The surface this binder covers has three parts: a loop near the target's N-terminus, one face of a helix, and a strand near the C-terminus. The target comes from an SDR family NAD(P)-dependent oxidoreductase of Gammaproteobacteria, and the binder is a 94-residue minibinder.

Target sequence: MILFGKKDQPSRNAYAVVTGAGSGIGRSFAVELAKRGGSVVCADINLEAAEETVTLLEQQGAKAFAMRCDVGDAEQVNHLAETAEILFGHPVTLVINNA

Starting binder: DKLDYPVIDVDEDVTEVIMYVNTLEQAFDEIDYFVEAMKALLVNYLGWTSEESIDVKIDMDFDEDKNILEVTIVFTDLVTGVEKEVDIEVPIEN

A model of the two together, with the target as the first chain:
Amino acid sequence: MILFGKKDQPSRNAYAVVTGAGSGIGRSFAVELAKRGGSVVCADINLEAAEETVTLLEQQGAKAFAMRCDVGDAEQVNHLAETAEILFGHPVTLVINNA
Amino acid sequence: DKLDYPVIDVDEDVTEVIMYVNTLEQAFDEIDYFVEAMKALLVNYLGWTSEESIDVKIDMDFDEDKNILEVTIVFTDLVTGVEKEVDIEVPIEN
């Protein structure tokens, strides 16, 4: 392959941050991104809930991390993205705000 | 200024798109396709440097009340610094 041009598929092999990832549709976003080969930081104001999501992702073989984050503070969201970059060793490519 | 791309010619702003899907998987697939198509448009019709030099940042916001995924995509030509923002609404009907 390796061809001339690469198809850009941002939902595949993403380096993603998902907020509100501890339950509901936020958890569903995280699961689908992991299914597509992504690395996911699962952020939630309830750290234990985020850790439960990480456990689900790891059972799928995905690289995942839990972080506590209050999405009502834009600076905490920006800090989350910076921290996620460190955890991934790669820039964040996708952010899903769901809190 | 104007984009000649069918998906985004609904009004003169050409920066708003609506995609109807039934699943999260379909939403991601449609967004992937849109990004690929837009990069080609930016290069071939708007004079951007190359598809390889385009950085793509995606921010999604889920509106729980309306069951709509609101997507903001920012394309940046890393050579010139020129940016293009597209807003996409993705109603999800399960």

The binder lays its first helix against the target's loop and helix, and pairs its first strand with the target's strand. Every structure and outcome here is computed, not measured. Each mutant is compared with the working design, the best so far.

## Mutant 1: positions 25 and 35

Q: What affinity change is expected for E25K+V35L?

A: A decrease, with no reliable pose. On the binder's helix, E25 lies against the like-charged target E32, and V35 rests on target P10. Lysine should ease that repulsion, while leucine may crowd the proline, but their effects cannot be separated here.

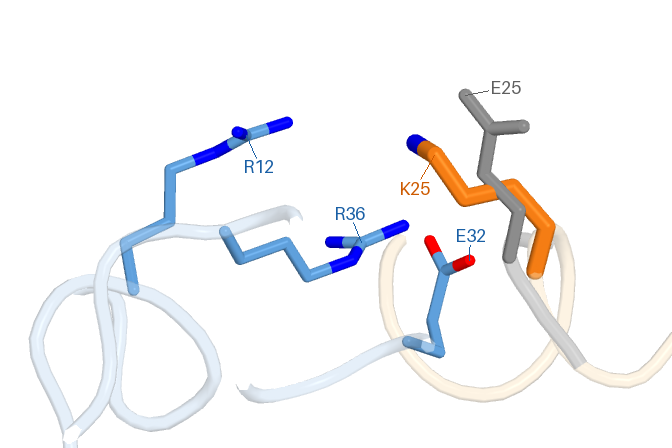
E25K overlaid on the earlier pose near target R12, E32 and R36, with the old side chain gray, the new one orange and target residues blue. These views use one predicted model apiece and draw its polar contacts as dashes; the text counts only contacts that most of the models share.

## Mutant 2: positions 29 and 35

Q: How would you characterise the predicted binding of D29K+V35S?

A: Badly impaired, and the model cannot place the binder confidently. Lysine replaces binder D29's salt bridge to target R36 with a potential repulsion, and serine puts a polar group beside the nonpolar ring of target P10. Either could hurt.

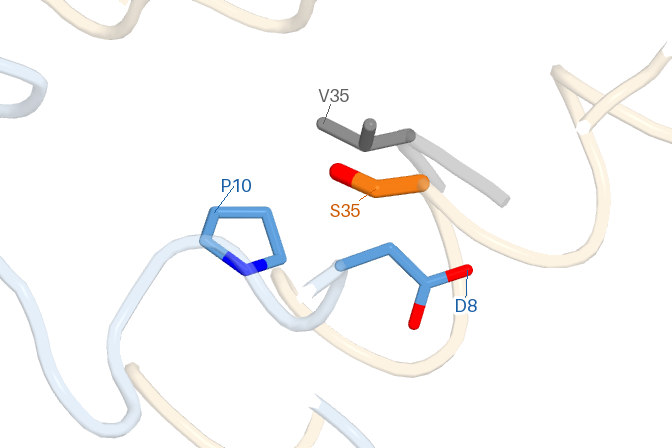
V35S beside target D8 and P10.

## Mutant 3: position 28

Q: Is the binder improved by F28Y?

A: It appears not: predicted binding worsens sharply and the pose becomes uncertain. Binder F28 reaches from the helix into a pocket of target S11, F29, E32, L33, R36 and I96. The added hydroxyl probably lacks room or a hydrogen-bond partner there.

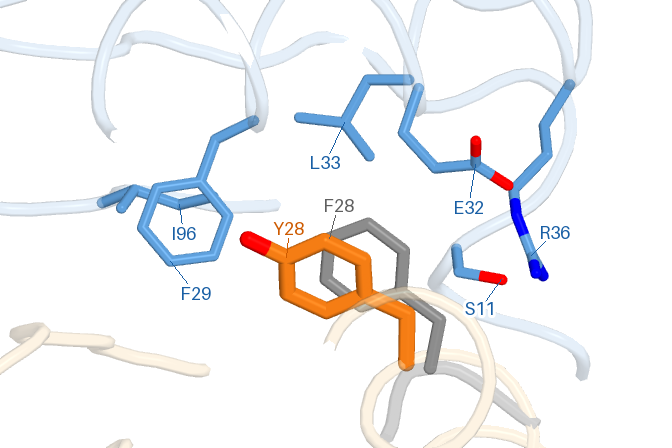
F28Y overlaid on the earlier pose among target S11, F29, E32, L33, R36 and I96.

## Mutant 4: position 60

Q: Does M60Y leave binding intact?

A: No, it is predicted to weaken, without a dependable pose. Binder M60 sits in the paired strand, bonding through its backbone to target V95 and N97 while its side chain touches L94 and I96. A rigid ring may fit less well than flexible methionine.

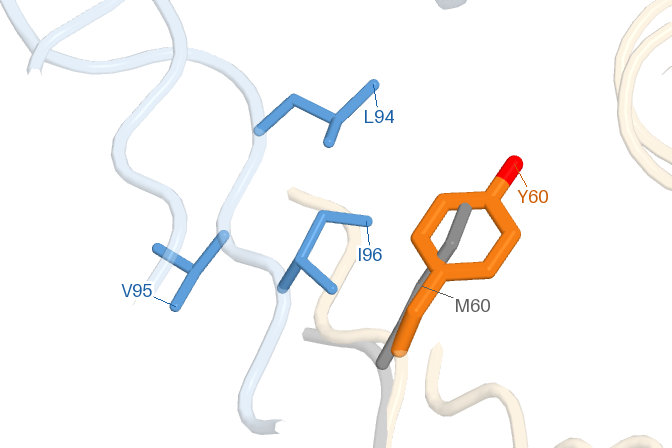
M60Y beside target L94, V95 and I96.

## Mutant 5: position 59

Q: In short, what is the expected effect of D59N?

A: It is expected to enhance binding. This strand position keeps its hydrogen bond to target N97, and binder I58 gains a backbone bond to target T93. A neutral amide may let the strands pair more fully. D59N enters the working design.

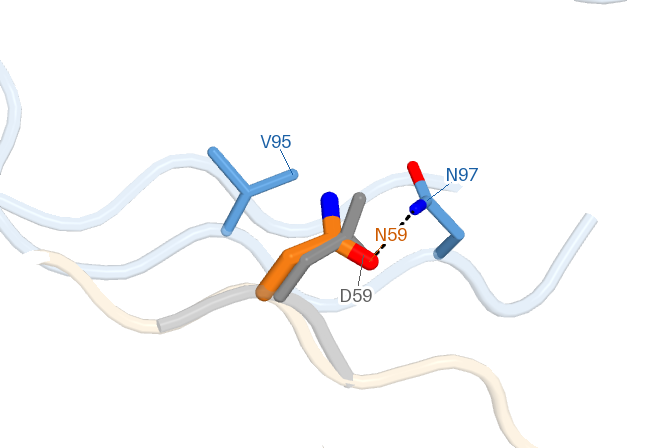
D59N beside target V95 and N97.

## Mutant 6: positions 32 and 60

Q: How would binding shift with D32A+M60F?

A: It would likely weaken greatly, with no convincing complex predicted. On the helix, binder D32 touches target Q9 and P10, hydrogen-bonds to S11 and forms a salt bridge with R36. Alanine can make neither polar interaction, and phenylalanine puts another ring against target L94 and I96, so both are suspects.

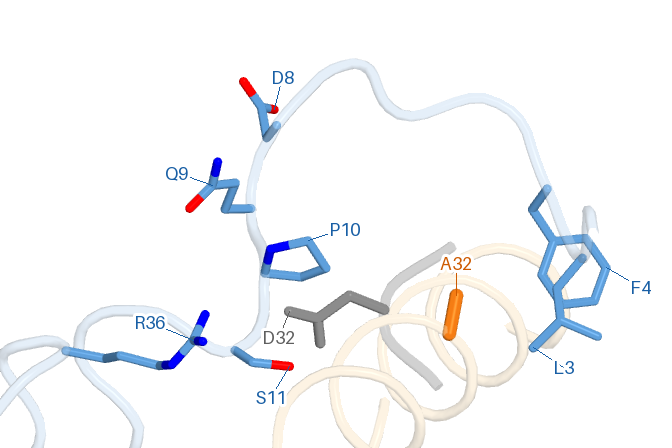
D32A near target Q9, P10, S11 and R36.

## Mutant 7: positions 32 and 36

Q: What affinity change is expected for D32N+E36D?

A: A large decrease, leaving the pose in doubt. Asparagine preserves the size of binder D32 but not the charge that pairs with target R36. Binder E36, one helical turn along, lies near target D8, and aspartate retains that like charge. The lost salt bridge is a plausible but unisolated cause.

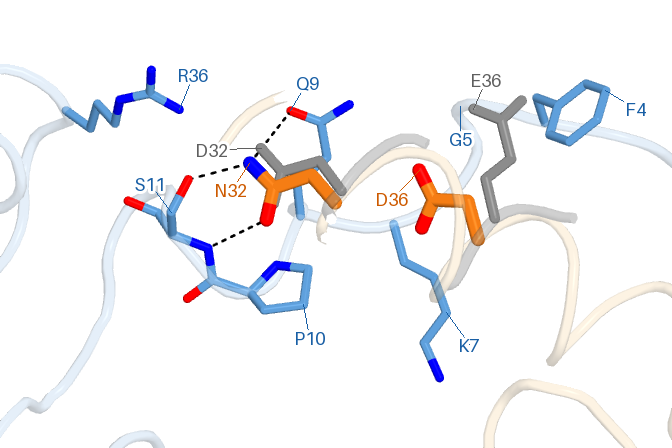
D32N and E36D near target K7, Q9, P10, S11 and R36.

## Mutant 8: positions 29 and 59

Q: How does predicted binding fare with D29Y+N59D?

A: It is heavily impaired, and no firm pose emerges. Tyrosine removes binder D29's salt bridge to target R36, while N59D undoes the earlier gain beside target N97. The starting design docks with D59, which points toward the tyrosine for the lost pose.

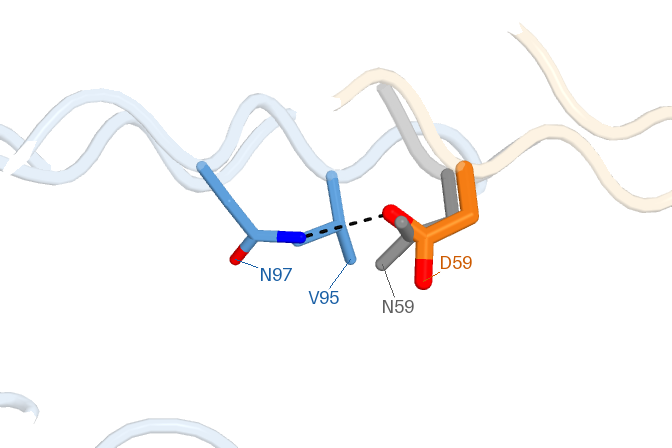
N59D beside target V95 and N97.

## Mutant 9: positions 33 and 36

Q: Is the binder improved by Y33D+E36Q?

A: It appears so in the model. Binder position 33, also on the helix, has no consistent target contact before or after. Glutamine at 36 only grazes target D8 and drops the like charge, so relieved repulsion is a reasonable guess. Both mutations are kept.

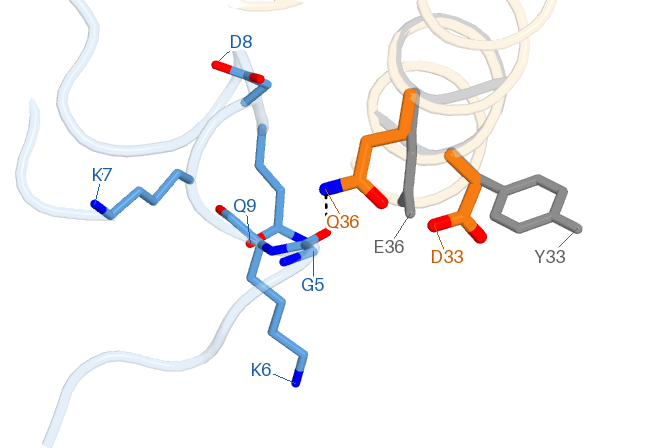
Y33D and E36Q near target K6, K7, D8 and Q9.

## Mutant 10: positions 25 and 35

Q: Does E25K+V35A leave binding intact?

A: Yes, and it is predicted to improve. Binder K25 keeps the contact with target E32 and the backbone bond to R36, exchanging a like charge near E32 for one near target K35. Binder A35 still touches target P10. Binder Y20, V56 and I92 gain contacts with target I25, P10 and F29 respectively, while binder L24 loses target E32.

Comparison with mutant 1 suggests that a small side chain at 35 lets the helix settle closer, although the background has also changed. Both mutations carry forward.

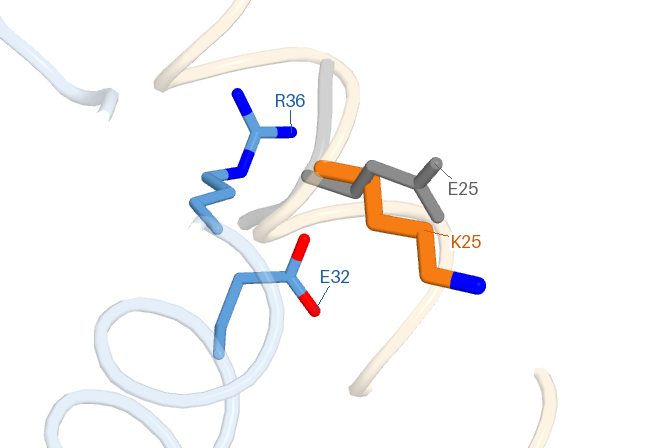
E25K beside target E32 and R36.

## Mutant 11: position 57

Q: Briefly, what should K57T do to binding?

A: It is expected to diminish it. Either residue at this strand position only brushes target V92 and T93, so local contacts do not explain the result. Elsewhere, binder Y20 and I92 lose their new contacts, and binder K25 approaches the like-charged target R36.

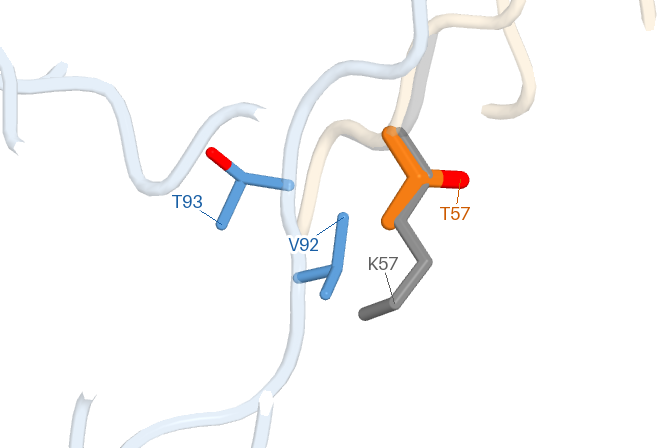
K57T beside target V92 and T93.

## Mutant 12: positions 39 and 58

Q: How would binding shift with K39L+I58F?

A: It would likely weaken severely, with the binder's placement unresolved. Binder K39, on the helix, only skims target D8, though leucine gives up a complementary charge. Binder I58 fits against target P10 and L94 within the paired strand, where phenylalanine may be too bulky.

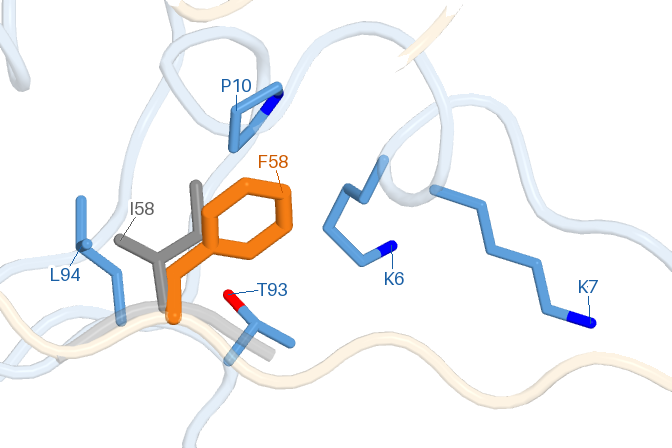
I58F near target P10, T93 and L94.

## Mutant 13: positions 25 and 58

Q: What affinity change is expected for K25E+I58F?

A: A steep decrease, again without a trustworthy pose. K25E restores the negative charge beside target E32. Earlier designs dock with that glutamate, so suspicion falls more on the ring replacing binder I58.

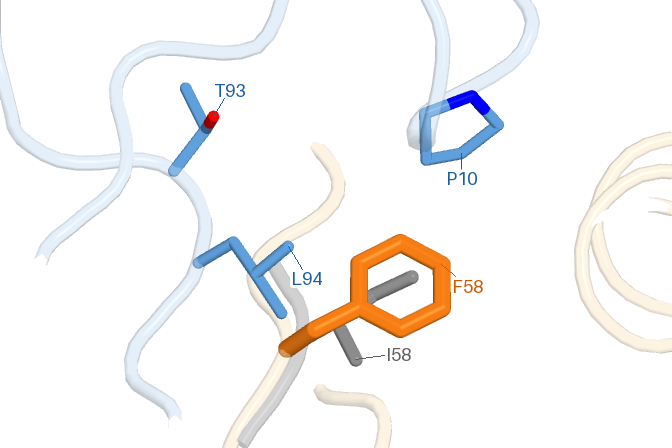
I58F beside target P10, T93 and L94.

## Mutant 14: positions 58 and 60

Q: What is the predicted binding outcome of I58F+M60L?

A: Strongly impaired, although this complex can be inspected. Binder F58 retains the contacts of isoleucine, and the strands stay paired. Binder L60 touches target I96 but no longer L94, and binder I92 loses target F29. Every I58F mutant falls far behind, which suggests a poor fit, but each carries a second mutation.

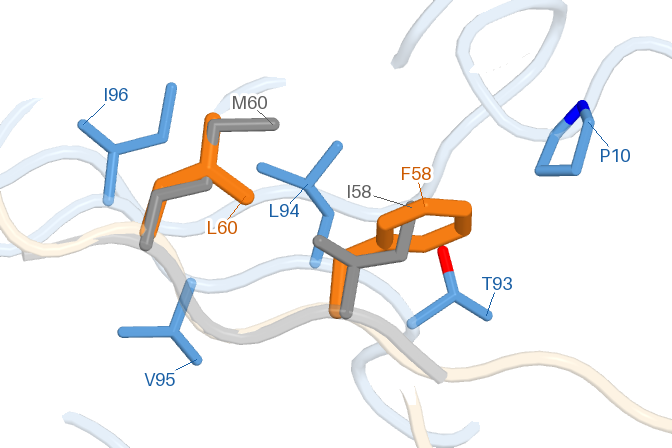
I58F and M60L against target P10 and T93 through I96.

## Mutant 15: position 55

Q: Is the binder improved by D55L?

A: It appears not; predicted binding is much worse. Binder D55 has no lasting target contact, whereas leucine meets target T93 and the pose moves. The strand slips by two residues, pairing binder V56 with target V95 and binder I58 with target N97.

Binder D33 gains a hydrogen bond to target Q9, but binder Y20 and L24 lose their hold on target I25, S28 and F29. A new hydrophobic side chain seems to favor a different strand register at the helix's expense.

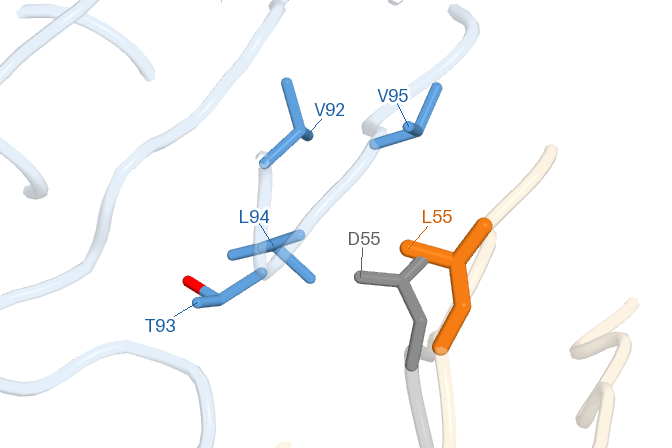
D55L near target V92 through V95, with the old binder overlaid on the new pose.

## Mutant 16: positions 2 and 51

Q: Does K2P+E51R leave binding intact?

A: Yes, and the model has it improving. Both are loop positions that previously made no steady target contact. Binder P2 still makes none, but R51 forms a salt bridge with target D8, and binder M60 adds a hydrogen bond to target N97. The charge pair is the likelier contributor, though untested alone. Both mutations stay.

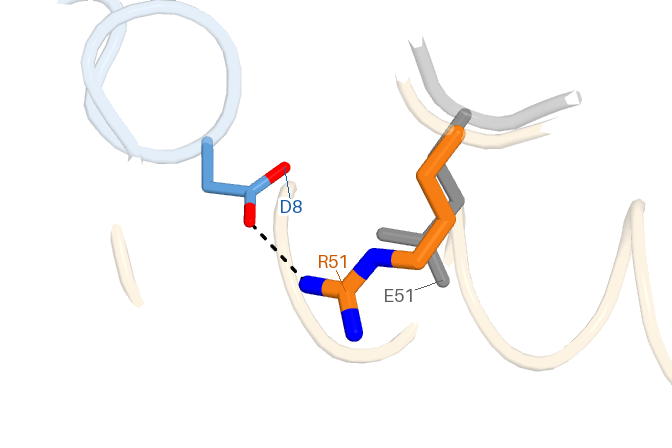
E51R beside target D8.

## Mutant 17: position 62

Q: What is the expected effect of F62L?

A: It is expected to diminish binding. Binder F62, in the paired strand, spans target I25 and F29. Leucine keeps I25 and the backbone bond to target N97 but misses F29, and binder M60 loses its extra bond. The larger ring seems necessary to cover this patch.

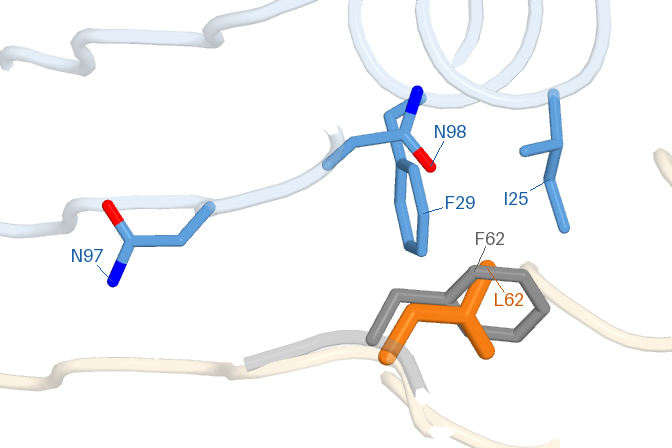
F62L near target I25, F29, N97 and N98.

## What the target wants

The best design is mutant 16, carrying K2P+E25K+Y33D+V35A+E36Q+E51R+D59N. Its interface is confidently modelled, and its predicted binding is far better than the starting binder's.

Final binder: DPLDYPVIDVDEDVTEVIMYVNTLKQAFDEIDDFAQAMKALLVNYLGWTSRESIDVKINMDFDEDKNILEVTIVFTDLVTGVEKEVDIEVPIEN

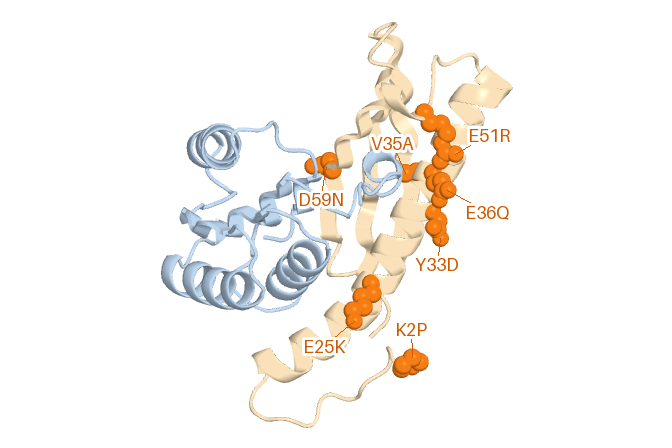
The final complex, with the target pale blue, the binder pale orange and changed side chains as orange spheres.

The predictions favor a hydrophobic core anchored by backbone pairing with target T93, V95 and N97. Binder F28 fills the pocket by target L33 and I96, F62 covers target I25 and F29, and I58 and M60 lie on target L94. Neutral asparagine suits binder position 59, and small, nonpolar alanine appears to suit 35, against target P10.

Around that core, the predictions favor complementary charges, though the evidence comes from paired mutations. Binder D29 and D32 face target R36, with D32 also bonding to target S11. Binder K25 sits by target E32, while K39, R51 and neutral Q36 surround target D8.

The predictions argue against tyrosine at binder 28 or 60, leucine at 62, threonine at 57 and probably phenylalanine at 58. They also warn against leucine at 55, where an added contact comes with a strand out of register.